The target is a STAS domain-containing protein from Micromonospora: MSGLSITSVIRSTGVVVLVLRGSVGHADLAGFRDVLSDTLRARRPGRLEVDFAGVLDVDPAAAGPLAAAICAASSAATLVTVAHAPTVVGRELRLHGGGGLLV

The starting binder is a nanobody: QVQLVESGGALVQPGGSLRLSCAASGFTSPPLFSRWYRQAPGKEREWVAGMNSIISKISYEDSVKGRFTISRDDARNTVYLQMNSLKPEDTAVYYCNVFRDEDYWGQGTQVTVSS

Predicted starting complex, target first:
Amino acid sequence: MSGLSITSVIRSTGVVVLVLRGSVGHADLAGFRDVLSDTLRARRPGRLEVDFAGVLDVDPAAAGPLAAAICAASSAATLVTVAHAPTVVGRELRLHGGGGLLV
Amino acid sequence: QVQLVESGGALVQPGGSLRLSCAASGFTSPPLFSRWYRQAPGKEREWVAGMNSIISKISYEDSVKGRFTISRDDARNTVYLQMNSLKPEDTAVYYCNVFRDEDYWGQGTQVTVSS
């Protein structure tokens, strides 16, 4: 039973935004990685933003793997950024070397 | 006011070399994410090379690996593309792209590889 909902939108600038809503637990990680991978493959955007504004809660145990997935998806061709990061996600991004991806 | 100005495009023989420059002005610090794109007549713009200093990654499109090198001079606030062993299929307008708070693009510089 997943508490996470993900929808994608494209801004007028061409930025693809993954809008996350609800809660993120360990069970949501596989689905998140799949949506991220599928979106990058289908759109090949110059930038993809993961927007946490609608996320109410992140299980601390999920924050590390979540941050790792975001860092792994960012590349020299596509910049993956994070908006409205919960504190635990921001901390994990910095630990993974991805602090500069926070907007 | 932010500006990107590409230079260095020229007509060269196959096997020749060129160095493209992308001079950035209006930034208070060097951009940490920069890319080169190219567009041949009648084709879509394609990514050529990128430098993502945030995650310490540099990569290239497969057809230019080993021949092209992206680099940066922070003191001059300039991004470079060193192009060696040029081929006729490298003929295109080359564009610099930089991201900070938004995407910035240069006007492009023409590279023509012809005997």

The site centers on the target's loop from Ser74 to Thr78, together with Gly46, the strand residues Arg47 and Leu79, and the helical Gly100 and Leu101. Numbering is sequential, not by an antibody scheme, and every substitution is in the binder. All structures and effects here are computed, not measured. Each step is compared with the working design, the best so far.

In CDR2, Ile58 grazes target Ala76, while Phe99 in CDR3 rests on target Arg47 and Leu79. In which direction do I58N and F99Y together push predicted binding? Sharply downward. No reliable complex emerges. Both add polarity, but their effects cannot be separated.

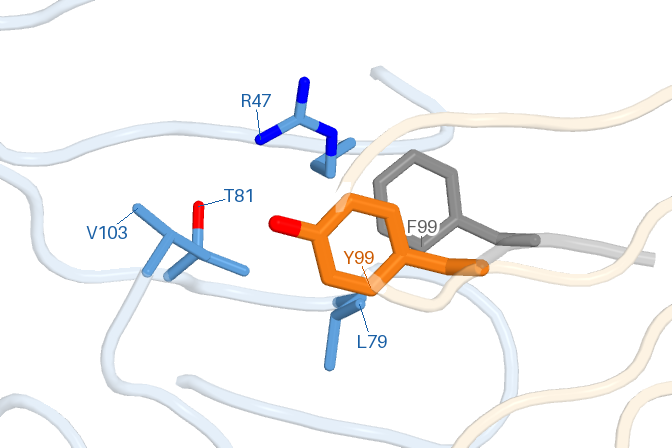
F99Y beside target Arg47 and Leu79, with the old side chain gray, the new one orange and the target blue. In every panel, a dashed line is a polar contact in that particular model; a bond that most other predictions lack is treated as absent in the text.

In CDR2, Asn52 hydrogen-bonds to the backbone of target Ser75, and Ile54 lies against target Gly100 and Leu101. Would the N52R, I54L variant be a stronger or weaker candidate? Much weaker, the prediction suggests, with no convincing placement. Arginine may be too long for that hydrogen bond, though either substitution could be responsible.

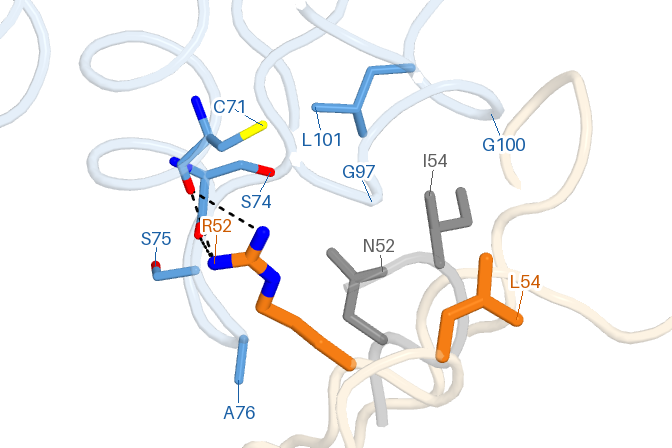
N52R and I54L near target Ser75, Gly100 and Leu101.

Gly50 in CDR2 only brushes target Ala76. Is G50F expected to enhance or reduce affinity? To reduce it. The binding position becomes uncertain, perhaps because a ring needs room that the target loop occupies.

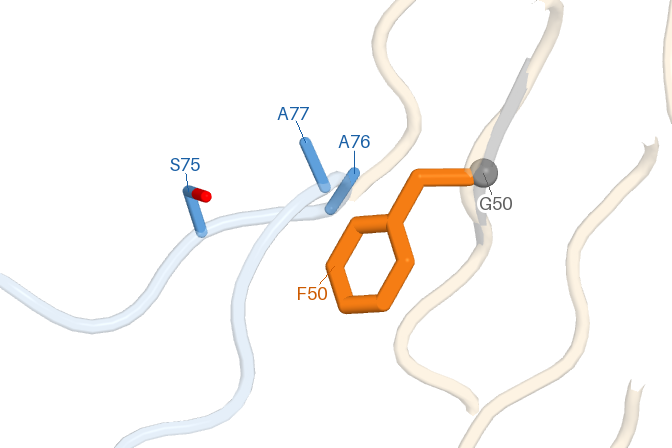
G50F, overlaid on the working design's pose, near target Ser75, Ala76 and Ala77.

Phe33 in CDR1 presses against target Ala76 and Leu79. With F33L, does the modelled binder hold on any differently? Yes, it loses much of its hold and has no dependable pose. Leucine is also hydrophobic, so its branched shape may be the difficulty.

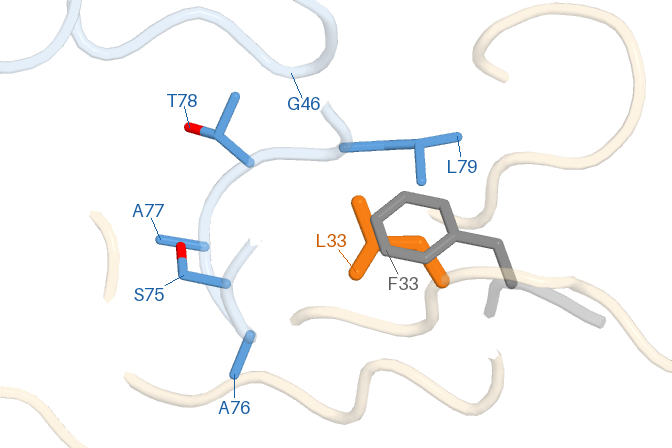
F33L near target Ala76 and Leu79.

Ile55 in CDR2 sits against target Ser74 and Ser75. Which way does I55M push predicted binding? Strongly upward. Methionine reaches target Cys71, Gly97 and Leu101, and binder Lys57 gains hydrogen bonds to the backbone of target Cys71 and Ala72. The longer, flexible side chain probably finds a less polar resting place than the serines offer. I55M enters the working design.

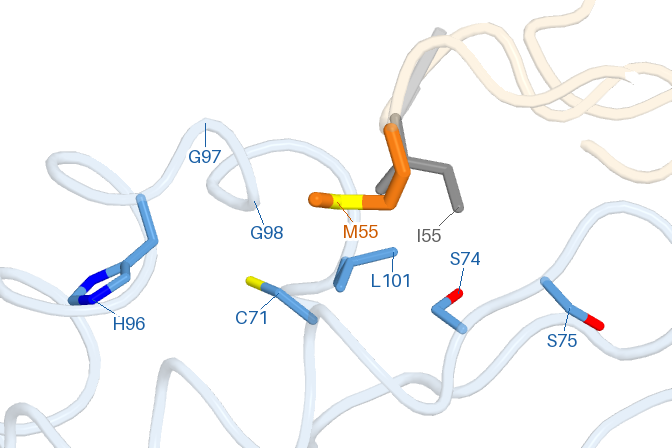
I55M among target Cys71, Ser74, Ser75, Gly97 and Leu101.

Arg35 in CDR1 hydrogen-bonds to the target backbone at Gly46 and Ala77, and Lys57 does so at Cys71, Ala72 and Ser74. Do R35G and K57R make a stronger or weaker candidate? Far weaker, by prediction, and the complex cannot be placed reliably. Glycine cannot supply arginine's bonds, and the larger charged group at 57 may fit poorly; neither explanation is tested alone.

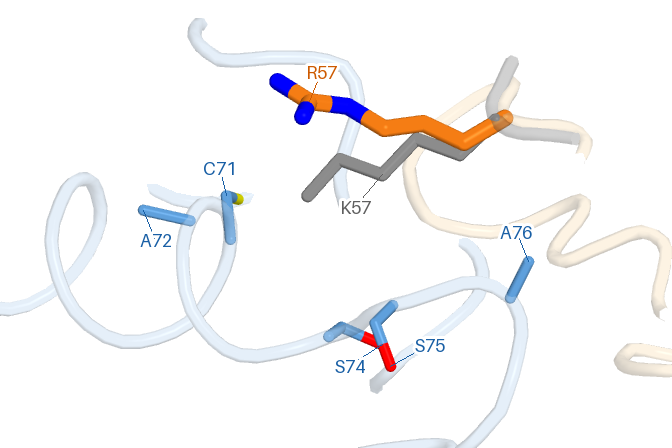
K57R, overlaid on the working design's pose, near target Cys71, Ala72 and Ser74.

Ile54 still leans on target Gly100 and Leu101. Is I54L alone expected to enhance or reduce affinity? To reduce it greatly. Leucine touches the same two residues, so the contacts do not explain the loss. The position of the side chain's branch may matter.

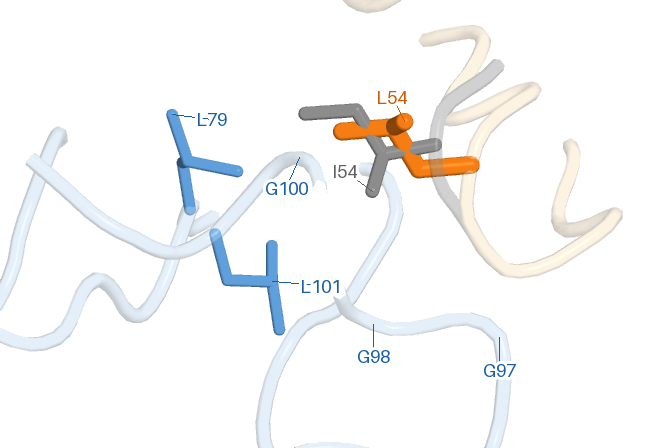
I54L against target Gly100 and Leu101.

Gly50 skims target Ala76, and Ser59 in CDR2 skims Ala76 and Ala77. Do G50Y and S59Y change the modelled hold? Yes, it falls steeply, leaving no trustworthy pose. Crowding would agree with G50F, although the tyrosine at 59 may contribute.

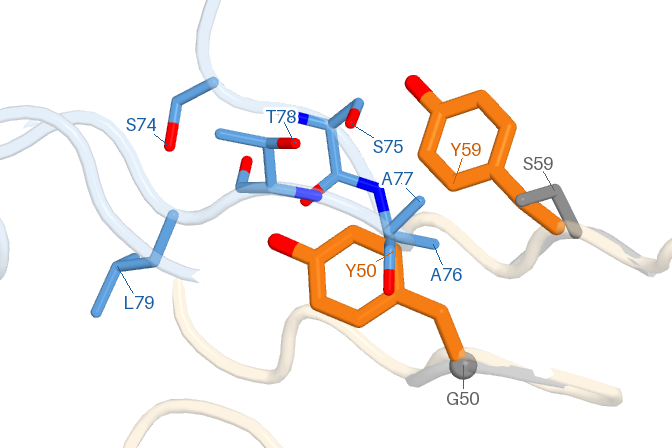
G50Y and S59Y, overlaid on the working design's pose, near target Ala76 and Ala77.

Phe33 now contacts target Ala76, Thr78 and Leu79. Where does F33M send predicted binding? Upward. Methionine keeps Ala76 and Leu79 and gives up Thr78, so extra partners are not the explanation. An unbranched chain may settle here more easily than a ring or a leucine. F33M is kept.

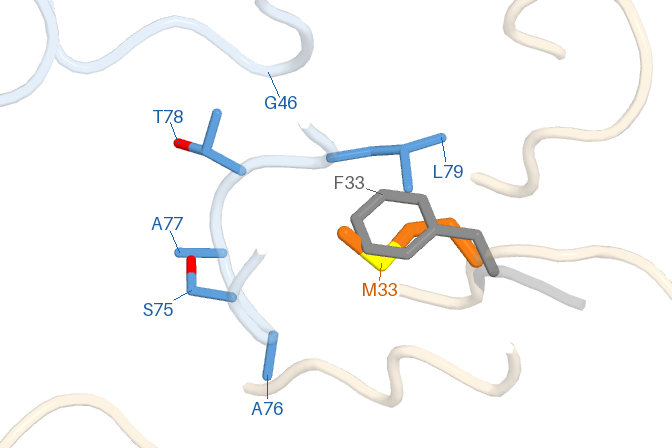
F33M beside target Ala76, Thr78 and Leu79.

Met33 lies on target Ala76 and Leu79, and Ile54 on target Gly100 and Leu101. Would M33L with I54L be a stronger or weaker candidate? Much weaker, it is predicted, with no credible arrangement of the complex. This agrees with the poor showing of each leucine on its own.

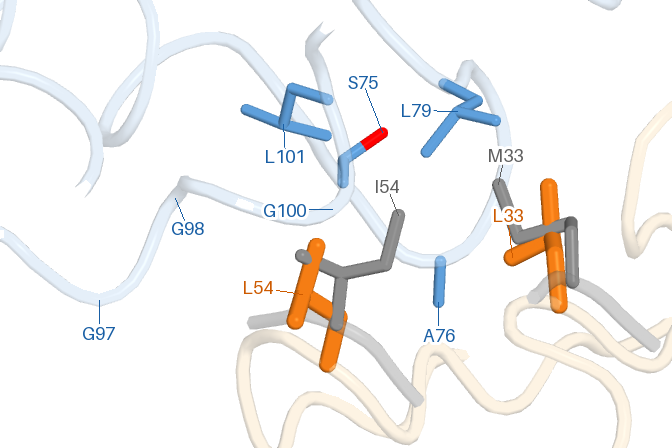
M33L and I54L near target Ala76, Leu79, Gly100 and Leu101.

Met33 spans target Ala76 and Leu79. Is M33A expected to raise or lower affinity? To lower it. Alanine keeps only Leu79, and binder Arg35 loses target Ala77, although binder Asn52 gains a hydrogen bond to the backbone of target Ser74. A methyl group seems too short to support the loop.

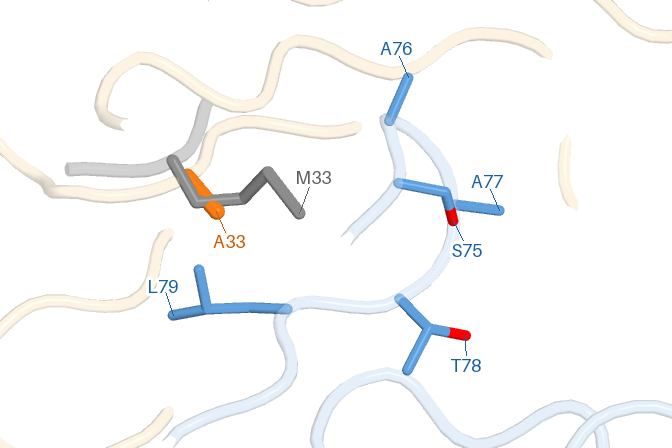
M33A near target Ala76, Ala77 and Leu79.

Alongside Met33 on target Ala76 and Leu79, binder Asn52 hydrogen-bonds to target Ser74 and the Ser75 backbone. Do M33T and N52Q alter the modelled hold? Yes, it weakens greatly. Glutamine preserves both bonds but packs against Leu79 instead of Ser75. Threonine touches only Leu79, binder Arg35 loses target Ala77, and binder Met55 loses target Leu101. The resemblance to M33A suggests that a short residue at 33 is part of the problem.

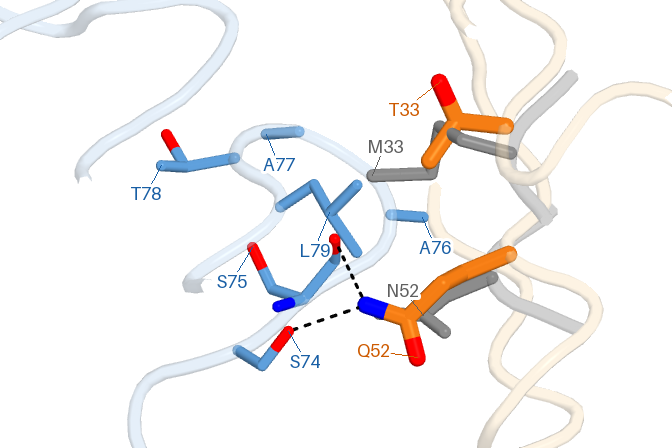
M33T and N52Q near target Ser74, Ser75, Ala76 and Leu79.

Met55 nestles against target Cys71, Gly97 and Leu101, while Ile58 hardly meets target Ala76. In which direction do M55I and I58R move predicted binding? Far downward, with no well-defined pose. Undoing the helpful methionine probably costs something, but the starting design docks with Ile55, so the arginine may share the blame.

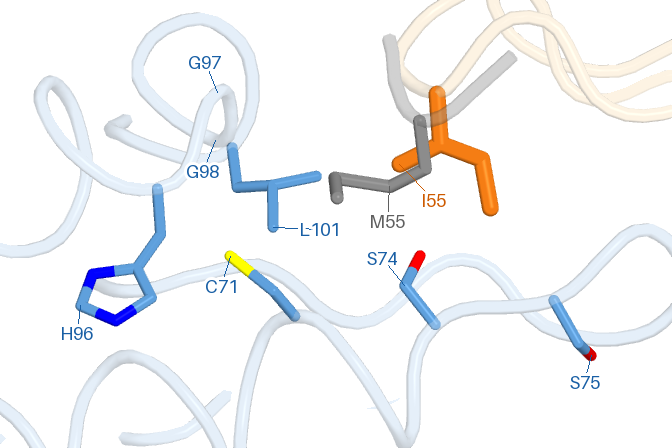
M55I near target Cys71, Gly97 and Leu101.

Ser59 lightly touches target Ala76, and Phe99 covers target Arg47 and Leu79. Is the S59D, F99W variant a stronger or weaker candidate? Stronger, according to the prediction. Tryptophan keeps both partners and adds target Thr81 and Val103, while aspartate stays peripheral. Packing on target Ala77 passes from binder Arg35 to Met33. The broader ring plausibly covers more of the strand surface, though the pair shares the credit. Both join the working design.

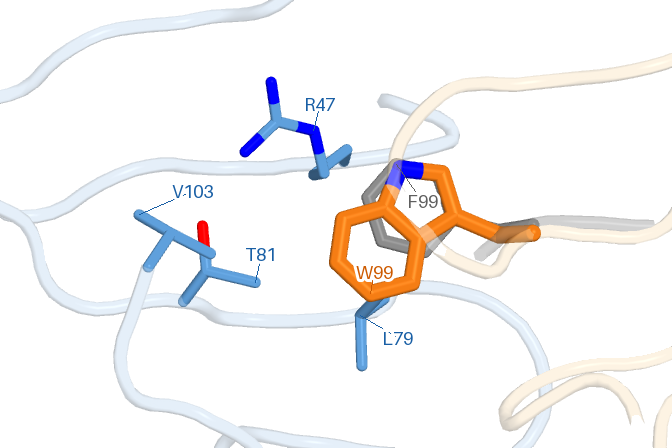
F99W against target Arg47, Leu79, Thr81 and Val103.

Arg35 still bonds to the target backbone at Gly46 and Ala77. Is R35N expected to enhance or reduce affinity? To reduce it. Asparagine, apparently too short for those bonds, merely grazes target Arg47 and Ala76. Binder Met33 loses target Ala76 and Ala77, and binder Trp47 loses a hydrogen bond to the Ala76 backbone. New bonds from binder Asn97 and Asp103 to target Arg47 do not compensate.

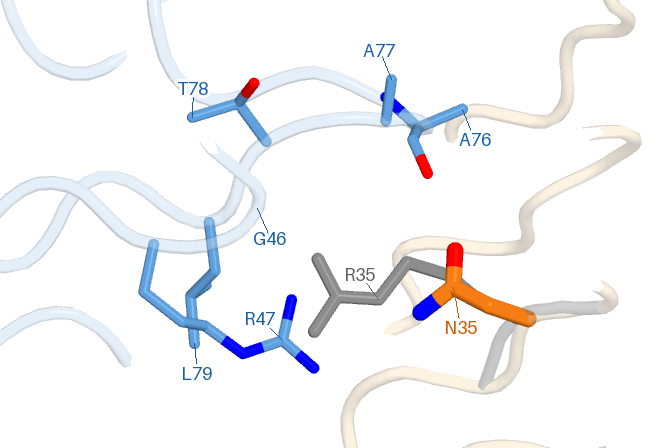
R35N near target Gly46, Arg47, Ala76 and Ala77.

Met51 in CDR2 scarcely contacts target Ala76, while Lys57 bonds to the target backbone at Cys71, Ala72 and Ser74. Do M51S and K57S change the modelled hold? Yes, it loosens. Ser51 remains marginal, and Ser57 only brushes target Ser75 and Ala76. Losing lysine's bonds at the helix end is the likelier cause, but it is not isolated.

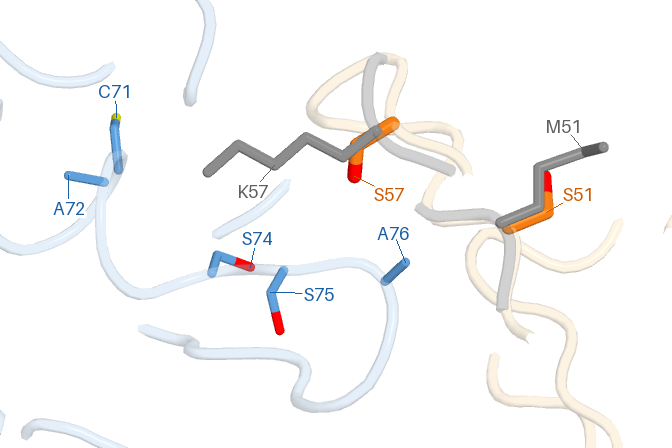
M51S and K57S near target Cys71, Ala72, Ser74 and Ala76.

Arg35 bridges the backbone of target Gly46 and Ala77. Which way does R35Y push predicted binding? Steeply downward. Tyrosine hydrogen-bonds to target Arg47 and the Ala77 backbone, and binder Asp103 forms a salt bridge with Arg47. However, the Gly46 bond disappears, binder Trp47 loses target Ala76, and binder Met33 loses target Ala77. As with asparagine, engaging Arg47 seems a poor trade for the grip on the loop.

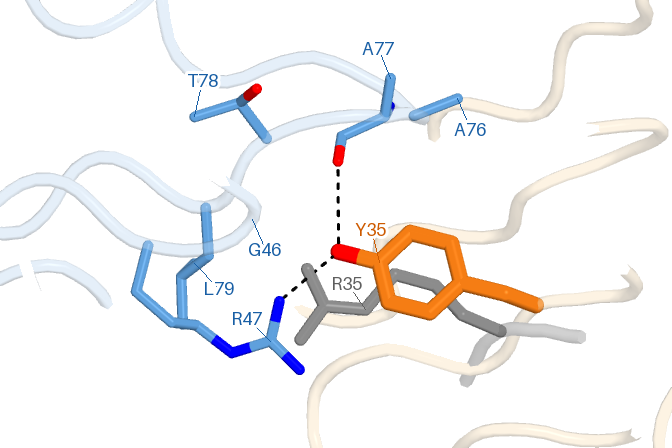
R35Y near target Gly46, Arg47, Ala76 and Ala77.

The best design overall carries F33M, I55M, S59D and F99W, and is predicted to bind far better than the start, with a confidently modelled interface: QVQLVESGGALVQPGGSLRLSCAASGFTSPPLMSRWYRQAPGKEREWVAGMNSIMSKIDYEDSVKGRFTISRDDARNTVYLQMNSLKPEDTAVYYCNVWRDEDYWGQGTQVTVSS

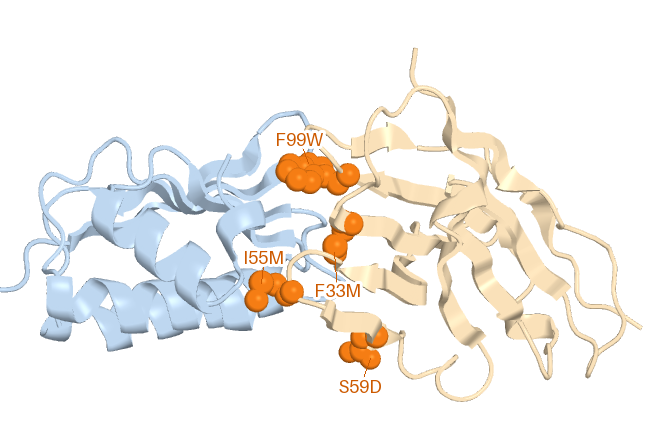
The final complex, with the target pale blue, the binder pale orange and the substituted side chains as orange spheres.

The predictions favor a binder that combines hydrogen bonds to this target's exposed backbone with closely fitted hydrophobic side chains. Binder Arg35 serves target Gly46 and Ala77, Asn52 serves Ser74 and Ser75, and Lys57 serves Cys71, Ala72 and Ser74. Framework Trp47, never varied, lies on Ala76 and Ala77. For packing, the models prefer flexible methionine at binder position 33, against Ala76, Ala77 and Leu79, and at 55, against Cys71 and Leu101. They favor isoleucine at 54 and, with the caveat that it arrives alongside Asp59, a broad tryptophan at 99.

They disfavor leucine at 33 or 54, short side chains at 33, aromatic bulk at 50, and giving up Arg35 or, less certainly, Lys57. A side chain that keeps the same partners, or even finds new ones, can still lower predicted affinity.